The starting design is a 67-residue minibinder whose two helices, joined by a loop, lie against a RinA family phage transcriptional activator from Carnobacteriaceae. Nothing here is measured: structures and effects on binding are all computed.

Target: MEYNFKELEKMLAKYKWYLKESKLIELAIRNPMREVDENIGGGKSSNQHVDESTLRTLIKLDEDETLNKYLSIGFAIEKTYAELPQYLQEAMTEFYINRHGTYRGHAKRVSAKLNIDVSTLYRWREKIVNSFYNNLKENK

Starting binder: SSISDLRNLIDQLRNALMALLDKLSSSSGGPFGFFAIFYQIRQLLRALRKAQRELAKAEKEEKEKSS

Structure prediction before any mutation:
Amino acid sequence: MEYNFKELEKMLAKYKWYLKESKLIELAIRNPMREVDENIGGGKSSNQHVDESTLRTLIKLDEDETLNKYLSIGFAIEKTYAELPQYLQEAMTEFYINRHGTYRGHAKRVSAKLNIDVSTLYRWREKIVNSFYNNLKENK
Amino acid sequence: SSISDLRNLIDQLRNALMALLDKLSSSSGGPFGFFAIFYQIRQLLRALRKAQRELAKAEKEEKEKSS
């Protein structure tokens, strides 16, 4: 199923949420103390045995389906940002990444902050979303 | 030698992977760095596992030649 424009905008606006959730999953897999009665941190080995424990942890991260989904989306967002010209990077940050307040009037507030009209902001949003969609398809 | 090259590659991949893990655990990646670092970690992990399989094959073949 292809994503429509509205769905892609929601994904972009959730970047910080994907980041937070991915860090929580990563920490839970790296430190499974909550799943084990005893402290799993016992057995801090020297670097030689850390490699086997580290490798097992990385394989678990690579196998986690939820983290893989968030990685695909989050990487596409980051790649989009890095590829965009500076004026679109600023618009992406203000409109999607650092959203503040209610969605009502959001486009007016951001267009005013960027010193552009709302129709120009909409065209810039389309460029950002199209770039994100292309990067998201490349990840899959 | 092919075995020596593979062992050197594996050592290099392990060192790079540990460095990226340190980056991921710290805040050095910034707000737009986490997923890029994590993606690189996964690519290095997959390359490491491939190199380890190739080394095992090369070692098995060498053992069969010597006996």
């Amino acid at each position: 199923m292809e994503y429509n424009f509205k769905e892609l905008e929601k994904m972009l606006a959730k970047y910080k949420w994907y980041l937070k959730e991915s860090k929580l999953i990563e920490l839970a897999i790296r430190n499974p103390m909550r799943e084990v009665d005893e402290n799993i941190g016992g057995g801090k080995s020297s670097n030689q045995h850390v490699d086997e424990s580290t490798l097992r942890t990385l394989i678990k991260l690579d196998e986690d389906e939820t983290l893989n989904k968030y990685l695909s989306i989050g990487f596409a967002i980051e790649k989009t940002y890095a590829e965009l010209p500076q004026y679109l990077q600023e618009a992406m940050t203000e409109f999607y990444i650092n959203r503040h307040g209610t969605y009502r009037g959001h486009a007016k507030r951001v267009s005013a902050k960027l010193n552009i009209d709302v129709s120009t902001l909409y065209r810039w949003r389309e460029k950002i979303v199209n770039s994100f969609y292309n990067n998201l398809k490349e990840n899959k | 030698s092919s075995i020596s090259d593979l062992r050197n590659l594996i050592d290099q991949l392990r060192n790079a992977l540990m460095a990226l893990l340190d980056k991921l655990s710290s805040s050095s990646g910034g707000p737009f760095g986490f997923f890029a670092i994590f993606y690189q970690i996964r690519q290095l992990l997959r390359a490491l596992r491939k190199a380890q399989r190739e080394l095992a094959k090369a070692e098995k073949e060498e053992k069969e030649k010597s006996s």

The second helix runs along a helical, largely hydrophobic surface of the target, with the loop at one end and the first helix alongside. Each variant alters the incumbent, the best binder so far, which stays unless a variant improves on it.

We begin with R to D at position 14, which has no steady contact, and F to L at 35, which nestles among target Y15, Y18, L19, S22, L71, G74, F75 and E78. With these, the predicted association seems to deteriorate. D14 hydrogen-bonds to target H49 and V50, but L35 keeps only L19, G74 and E78, probably underfilling the pocket.

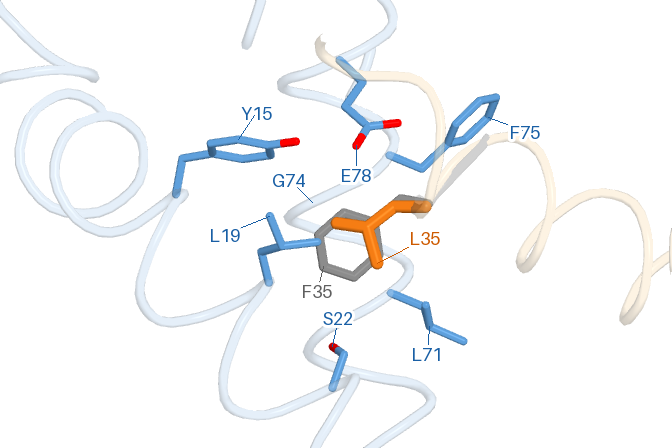
F to L at 35 near target Y15, L71 and F75, with the old side chain gray, the new orange and target residues blue. These views use one predicted model apiece and draw its polar contacts as dashes; only those that persist from model to model count as bonds in the text.

Next come G to L at position 33, which grazes target E78, and F to V at 35, in that pocket. The pair leaves a much weaker predicted binder. No reliable pose emerges; valine may be too small, or leucine may strain the loop.

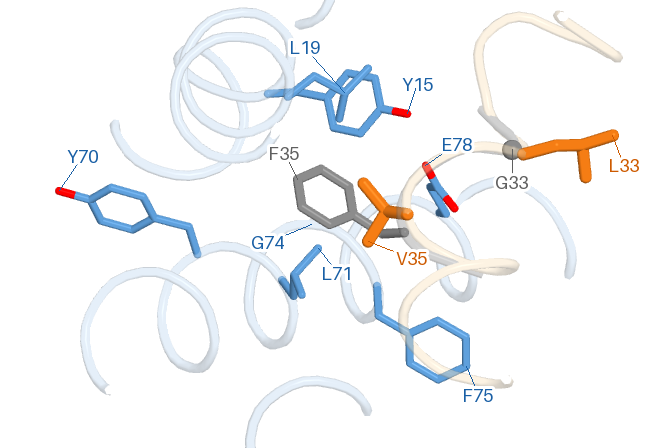
F to V at 35 and G to L at 33, near target Y15, F75 and E78.

Now take F to L at position 34, lying on target L19, S22 and K23, and L to M at 45, on target L55, L58, I59 and D62. Against the incumbent, they lower predicted affinity. L34 retains only target L19, and M45 loses L55, so thinner packing is a plausible cause.

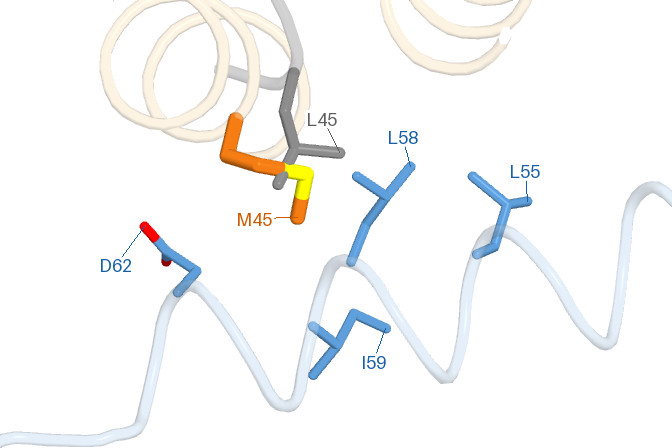
L to M at 45, near target L55, L58, I59 and D62.

Consider L to I at position 17, resting on target L58, and M to Q at 18, which brushes target V50. The modelled association seems to improve, and this becomes the incumbent. I17 meets target V50 and Q18 meets H49 and V50, suggesting that engaging this target loop helps.

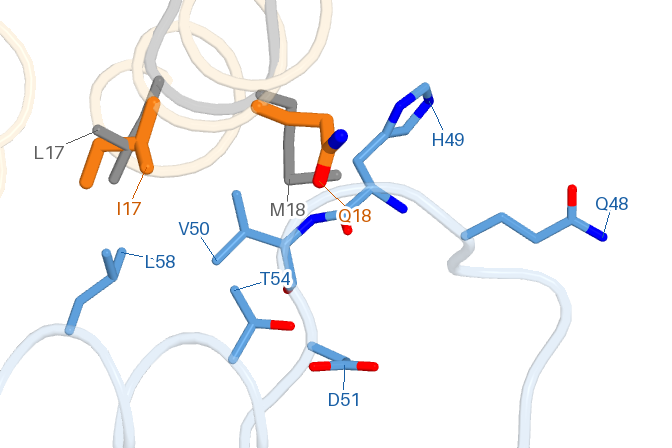
M to Q at 18 and L to I at 17, near target H49, V50 and L58.

The next variant has L to G at position 24, without steady contact; A to R at 36, on target F75; F to E at 38, on target L71; and L to P at 48, on target L55. The binder is predicted to be far weaker. E38 puts negative charge near target E26, P48 loses its contact, and glycine and proline both tend to destabilize helices; any could contribute.

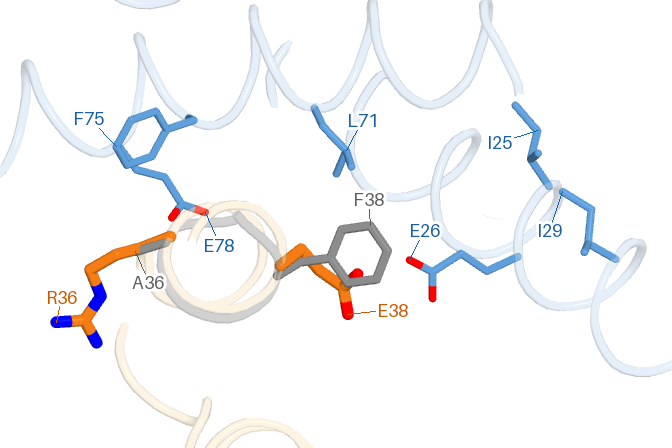
F to E at 38 and A to R at 36, near target E26, L71 and F75.

We turn to N to R at position 15, without steady contact; G to S at 33, grazing target E78; and A to L at 36, on target F75. Together they raise computed affinity and are carried forward. R15 reaches target H49, binder D11 gains a hydrogen bond to that histidine, and L36 covers target E78 as well as F75. Either patch could explain the gain.

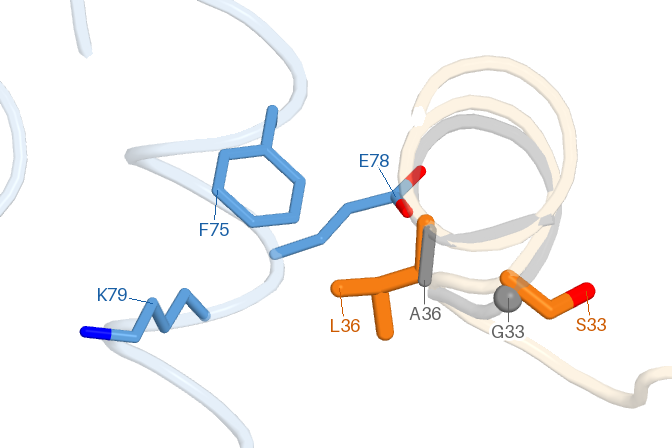
A to L at 36 and G to S at 33, near target F75, E78 and K79.

Now come L to M at position 21, on target L58; F to Y at 32, on target Y15, E78, Y81 and I97; L to Y at 36, on target F75 and E78; and R to V at 49, on target I59. The predicted association seems to deteriorate sharply. M21 leaves target L58 and neither tyrosine packs against E78, perhaps loosening both helices.

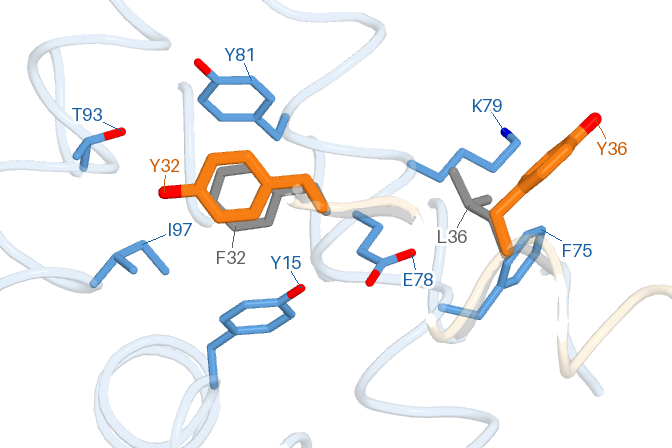
F to Y at 32 and L to Y at 36, near target Y15, F75 and Y81.

In the incumbent, R14 hydrogen-bonds to the backbone of target V50 and forms a salt bridge with E52. Try R to M at position 14; Q to L at 18, on target Q48 to V50; and R to G at 42, which touches target D62 and L71 and hydrogen-bonds to N68. These leave a much weaker modelled binder. M14 and L18 keep only target V50, and G42 hardly reaches D62, so lost polar contacts probably matter.

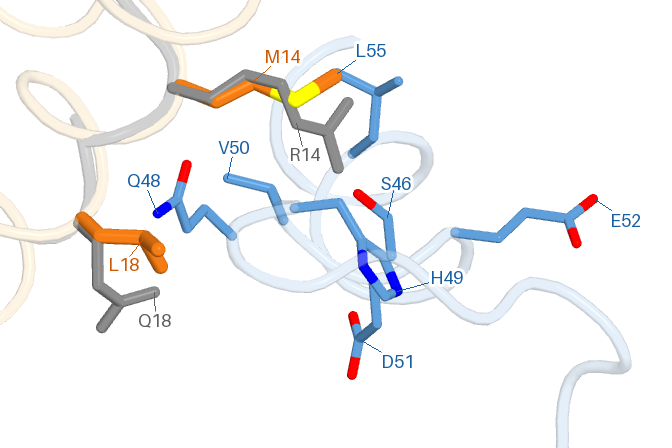
R to M at 14 and Q to L at 18, near target H49, V50 and E52.

Next are I to T at position 17, on target V50; F to M at 35, in the pocket; and R to E at 49, on target I59. They greatly lower predicted affinity relative to the incumbent. With no dependable pose, contacts cannot explain this, though methionine lacks the ring that filled the pocket.

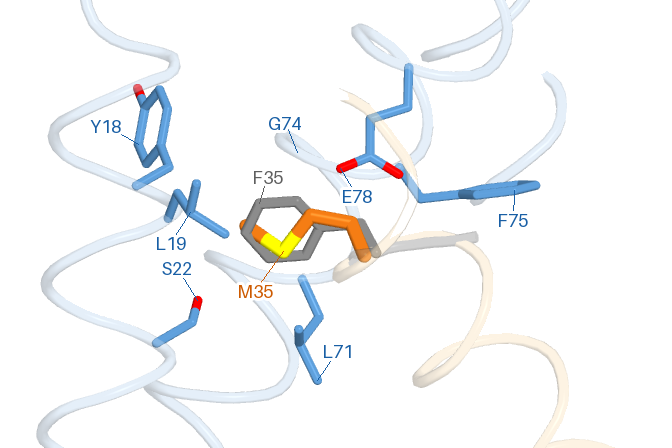
F to M at 35, near target Y18, L71 and F75.

Consider R to Q at position 15, on target H49; I to A at 17, on target V50; and F to L at 32, beside target Y15 and Y81. The computed association seems to deteriorate badly. L32 keeps both tyrosines, but binder positions 11, 14 and 15 lose contacts with target H49, suggesting the first helix has slipped.

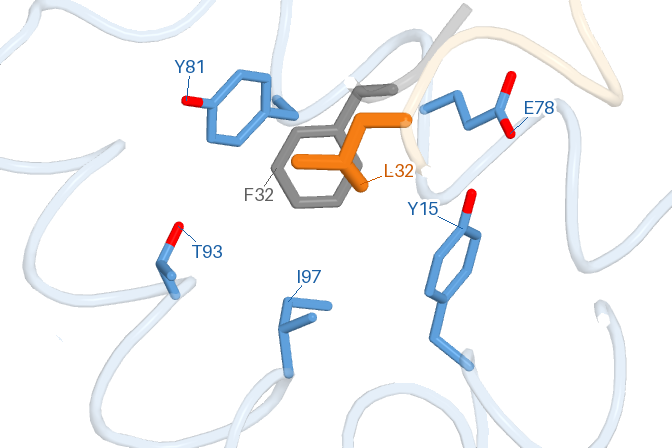
F to L at 32, near target Y15, Y81 and I97.

Take L to M at position 36, on target F75 and E78; R to Y at 42, bonded to target N68; and R to M at 49, on target I59. The result is predicted to bind far more weakly. M36 preserves its contacts, but Y42 loses the hydrogen bond and M49 scarcely meets I59, making the lost arginines the likelier cause.

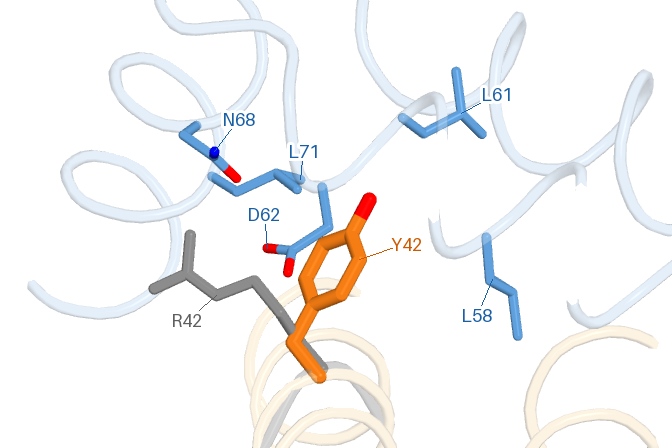
R to Y at 42, near target D62, N68 and L71.

Then come Q to Y at position 18, on the target loop; F to R at 32, beside target Y15 and Y81; and F to Y at 35, in the pocket. Expected affinity falls far below the incumbent's. No trustworthy pose results; a hydroxyl at 35 or a charge at 32 may suit these greasy sites poorly.

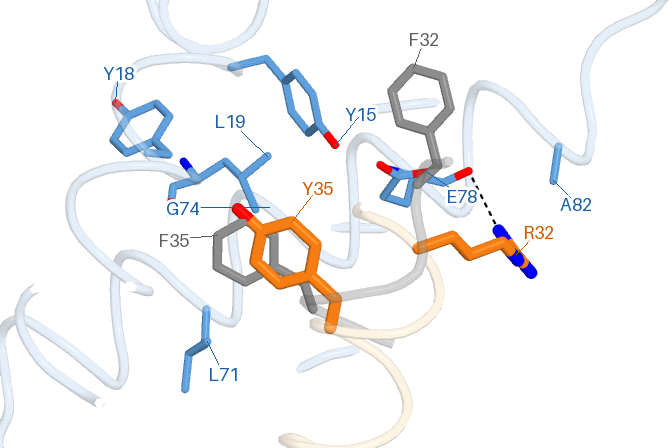
F to Y at 35 and F to R at 32, near target Y15, G74 and E78.

Another variant combines R to I at position 14, paired with target E52; L to I at 21, on target L58; L to E at 36, on target F75 and E78; and R to I at 49, on target I59. The modelled association seems to deteriorate greatly. I14 loses steady contact and E36 brings acid near the target's acidic E78, both plausible penalties.

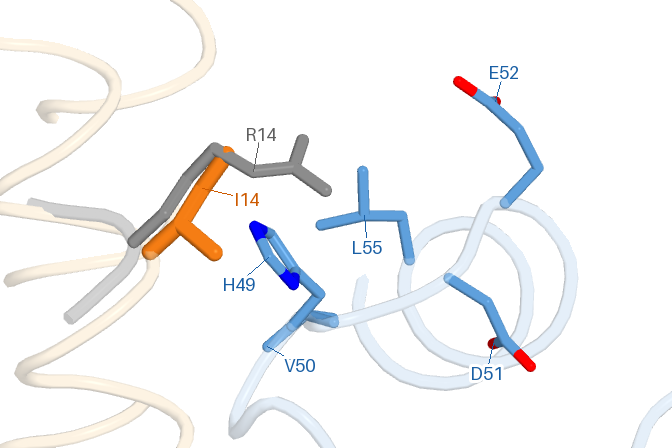
R to I at 14, near target H49, V50 and E52.

Now try R to K at position 14, paired with target E52; F to L at 32, beside target Y15 and Y81; and Y to H at 39, on target L71 and F75. These leave an about equally good predicted binder, and the incumbent stays. K14 preserves the salt bridge, L32 the tyrosine contacts and H39 the contact with F75, which is apparently enough.

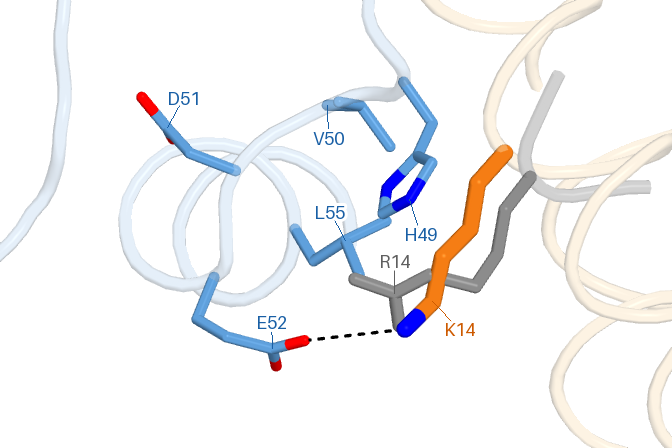
R to K at 14, near target H49, V50 and E52.

Next are S to N at position 33, grazing target E78, and Q to T at 52, without steady contact. They keep computed affinity near baseline and are not retained. Contacts hardly change, as expected of peripheral positions.

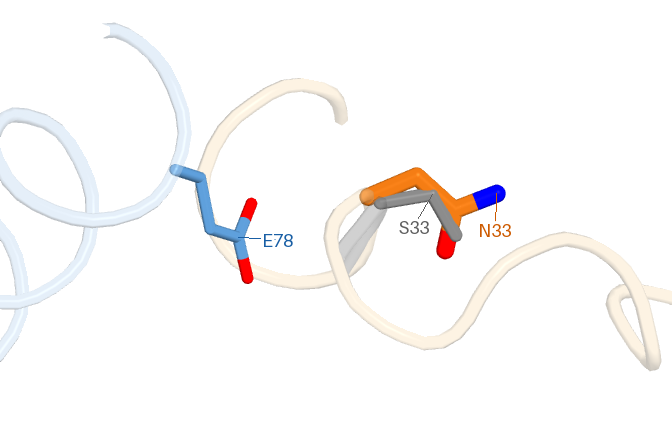
S to N at 33, near target E78.

Consider R to Y at position 14, paired with target E52; I to M at 17, on target V50; L to A at 21, on target L58; and L to Q at 48, on target L55. The predicted association seems to deteriorate steeply. Y14 bonds to the backbone of target D51 but forfeits the salt bridge, while A21 and Q48 of the binder give up packing, probably compounding the loss.

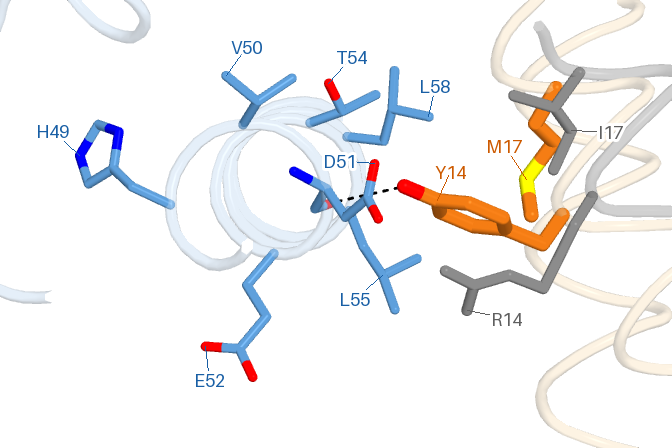
R to Y at 14 and I to M at 17, near target D51, E52 and L58.

Take L to R at position 21, on target L58; F to L at 32, beside target Y15 and Y81; S to D at 33, grazing target E78; and R to Q at 49, on target I59. They leave a much weaker binder in the prediction. R21 approaches target R30 and D33 sits by E78, so like charges may repel; Q49 also nearly loses I59.

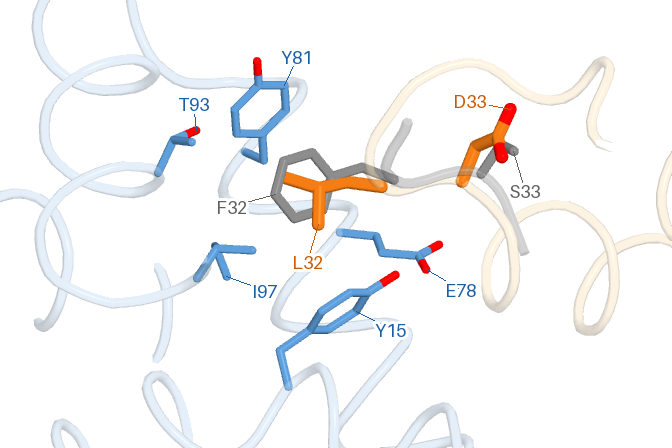
F to L at 32 and S to D at 33, near target Y15, E78 and Y81.

Now combine S to F at position 25, without steady contact; F to L at 32, beside target Y15 and Y81; F to Y at 38, on target L61, L67 and L71; and Y to H at 39, on target L71 and F75. They raise predicted affinity over the incumbent and are kept. F25 covers target E26, I29 and R30, while Y38 meets I25, L58 and L71. Since L32 and H39 appeared earlier in a neutral variant, this new aromatic packing is the likelier source.

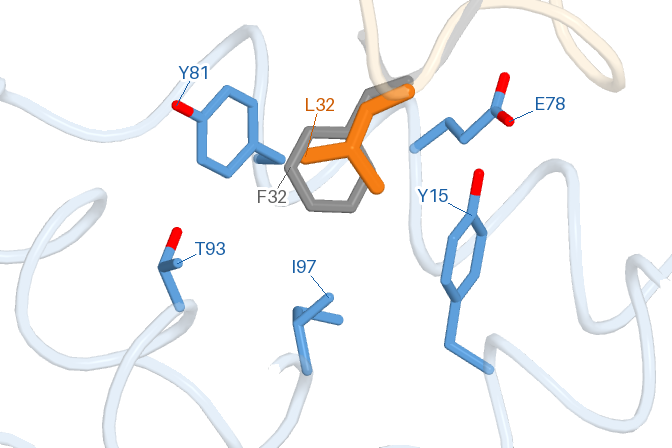
F to L at 32, near target Y15, E78 and Y81.

This variant is the best overall, predicted to bind far better than the start: SSISDLRNLIDQLRRAIQALLDKLFSSSGGPLSFFLIYHQIRQLLRALRKAQRELAKAEKEEKEKSS

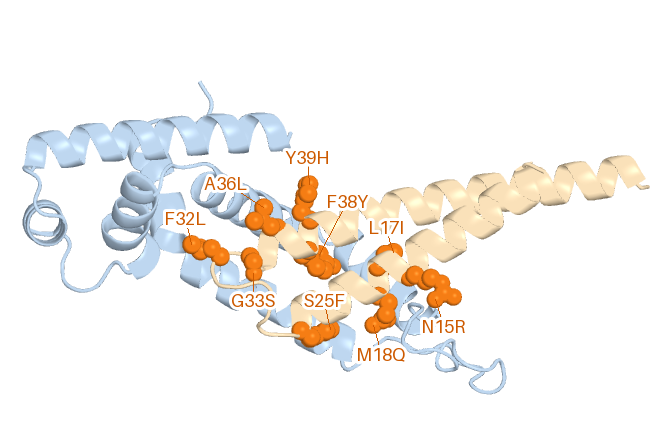
The final complex, target pale blue and binder pale orange, with side chains that differ from the start as orange spheres.

What does this target want? Substitutions came in groups, so individual roles are inferred. The predictions favor phenylalanine at binder position 35, filling the pocket, with F34 and L36 beside it and backbone hydrogen bonds to target E78. They favor hydrophobic side chains at 21, 32, 45 and 48, and aromatics at 25 and 38. The target's loop suits a positive charge at binder position 14, supported by D11, R15, I17 and Q18. Binder R42 and R46 pair with target D62, and every variant replacing R49 fared far worse, though other changes always accompanied it.

The predictions argue against replacing the ring at 35, putting glycine or proline in the helices, and placing acids near target E26 or E78 or a positive charge near target R30.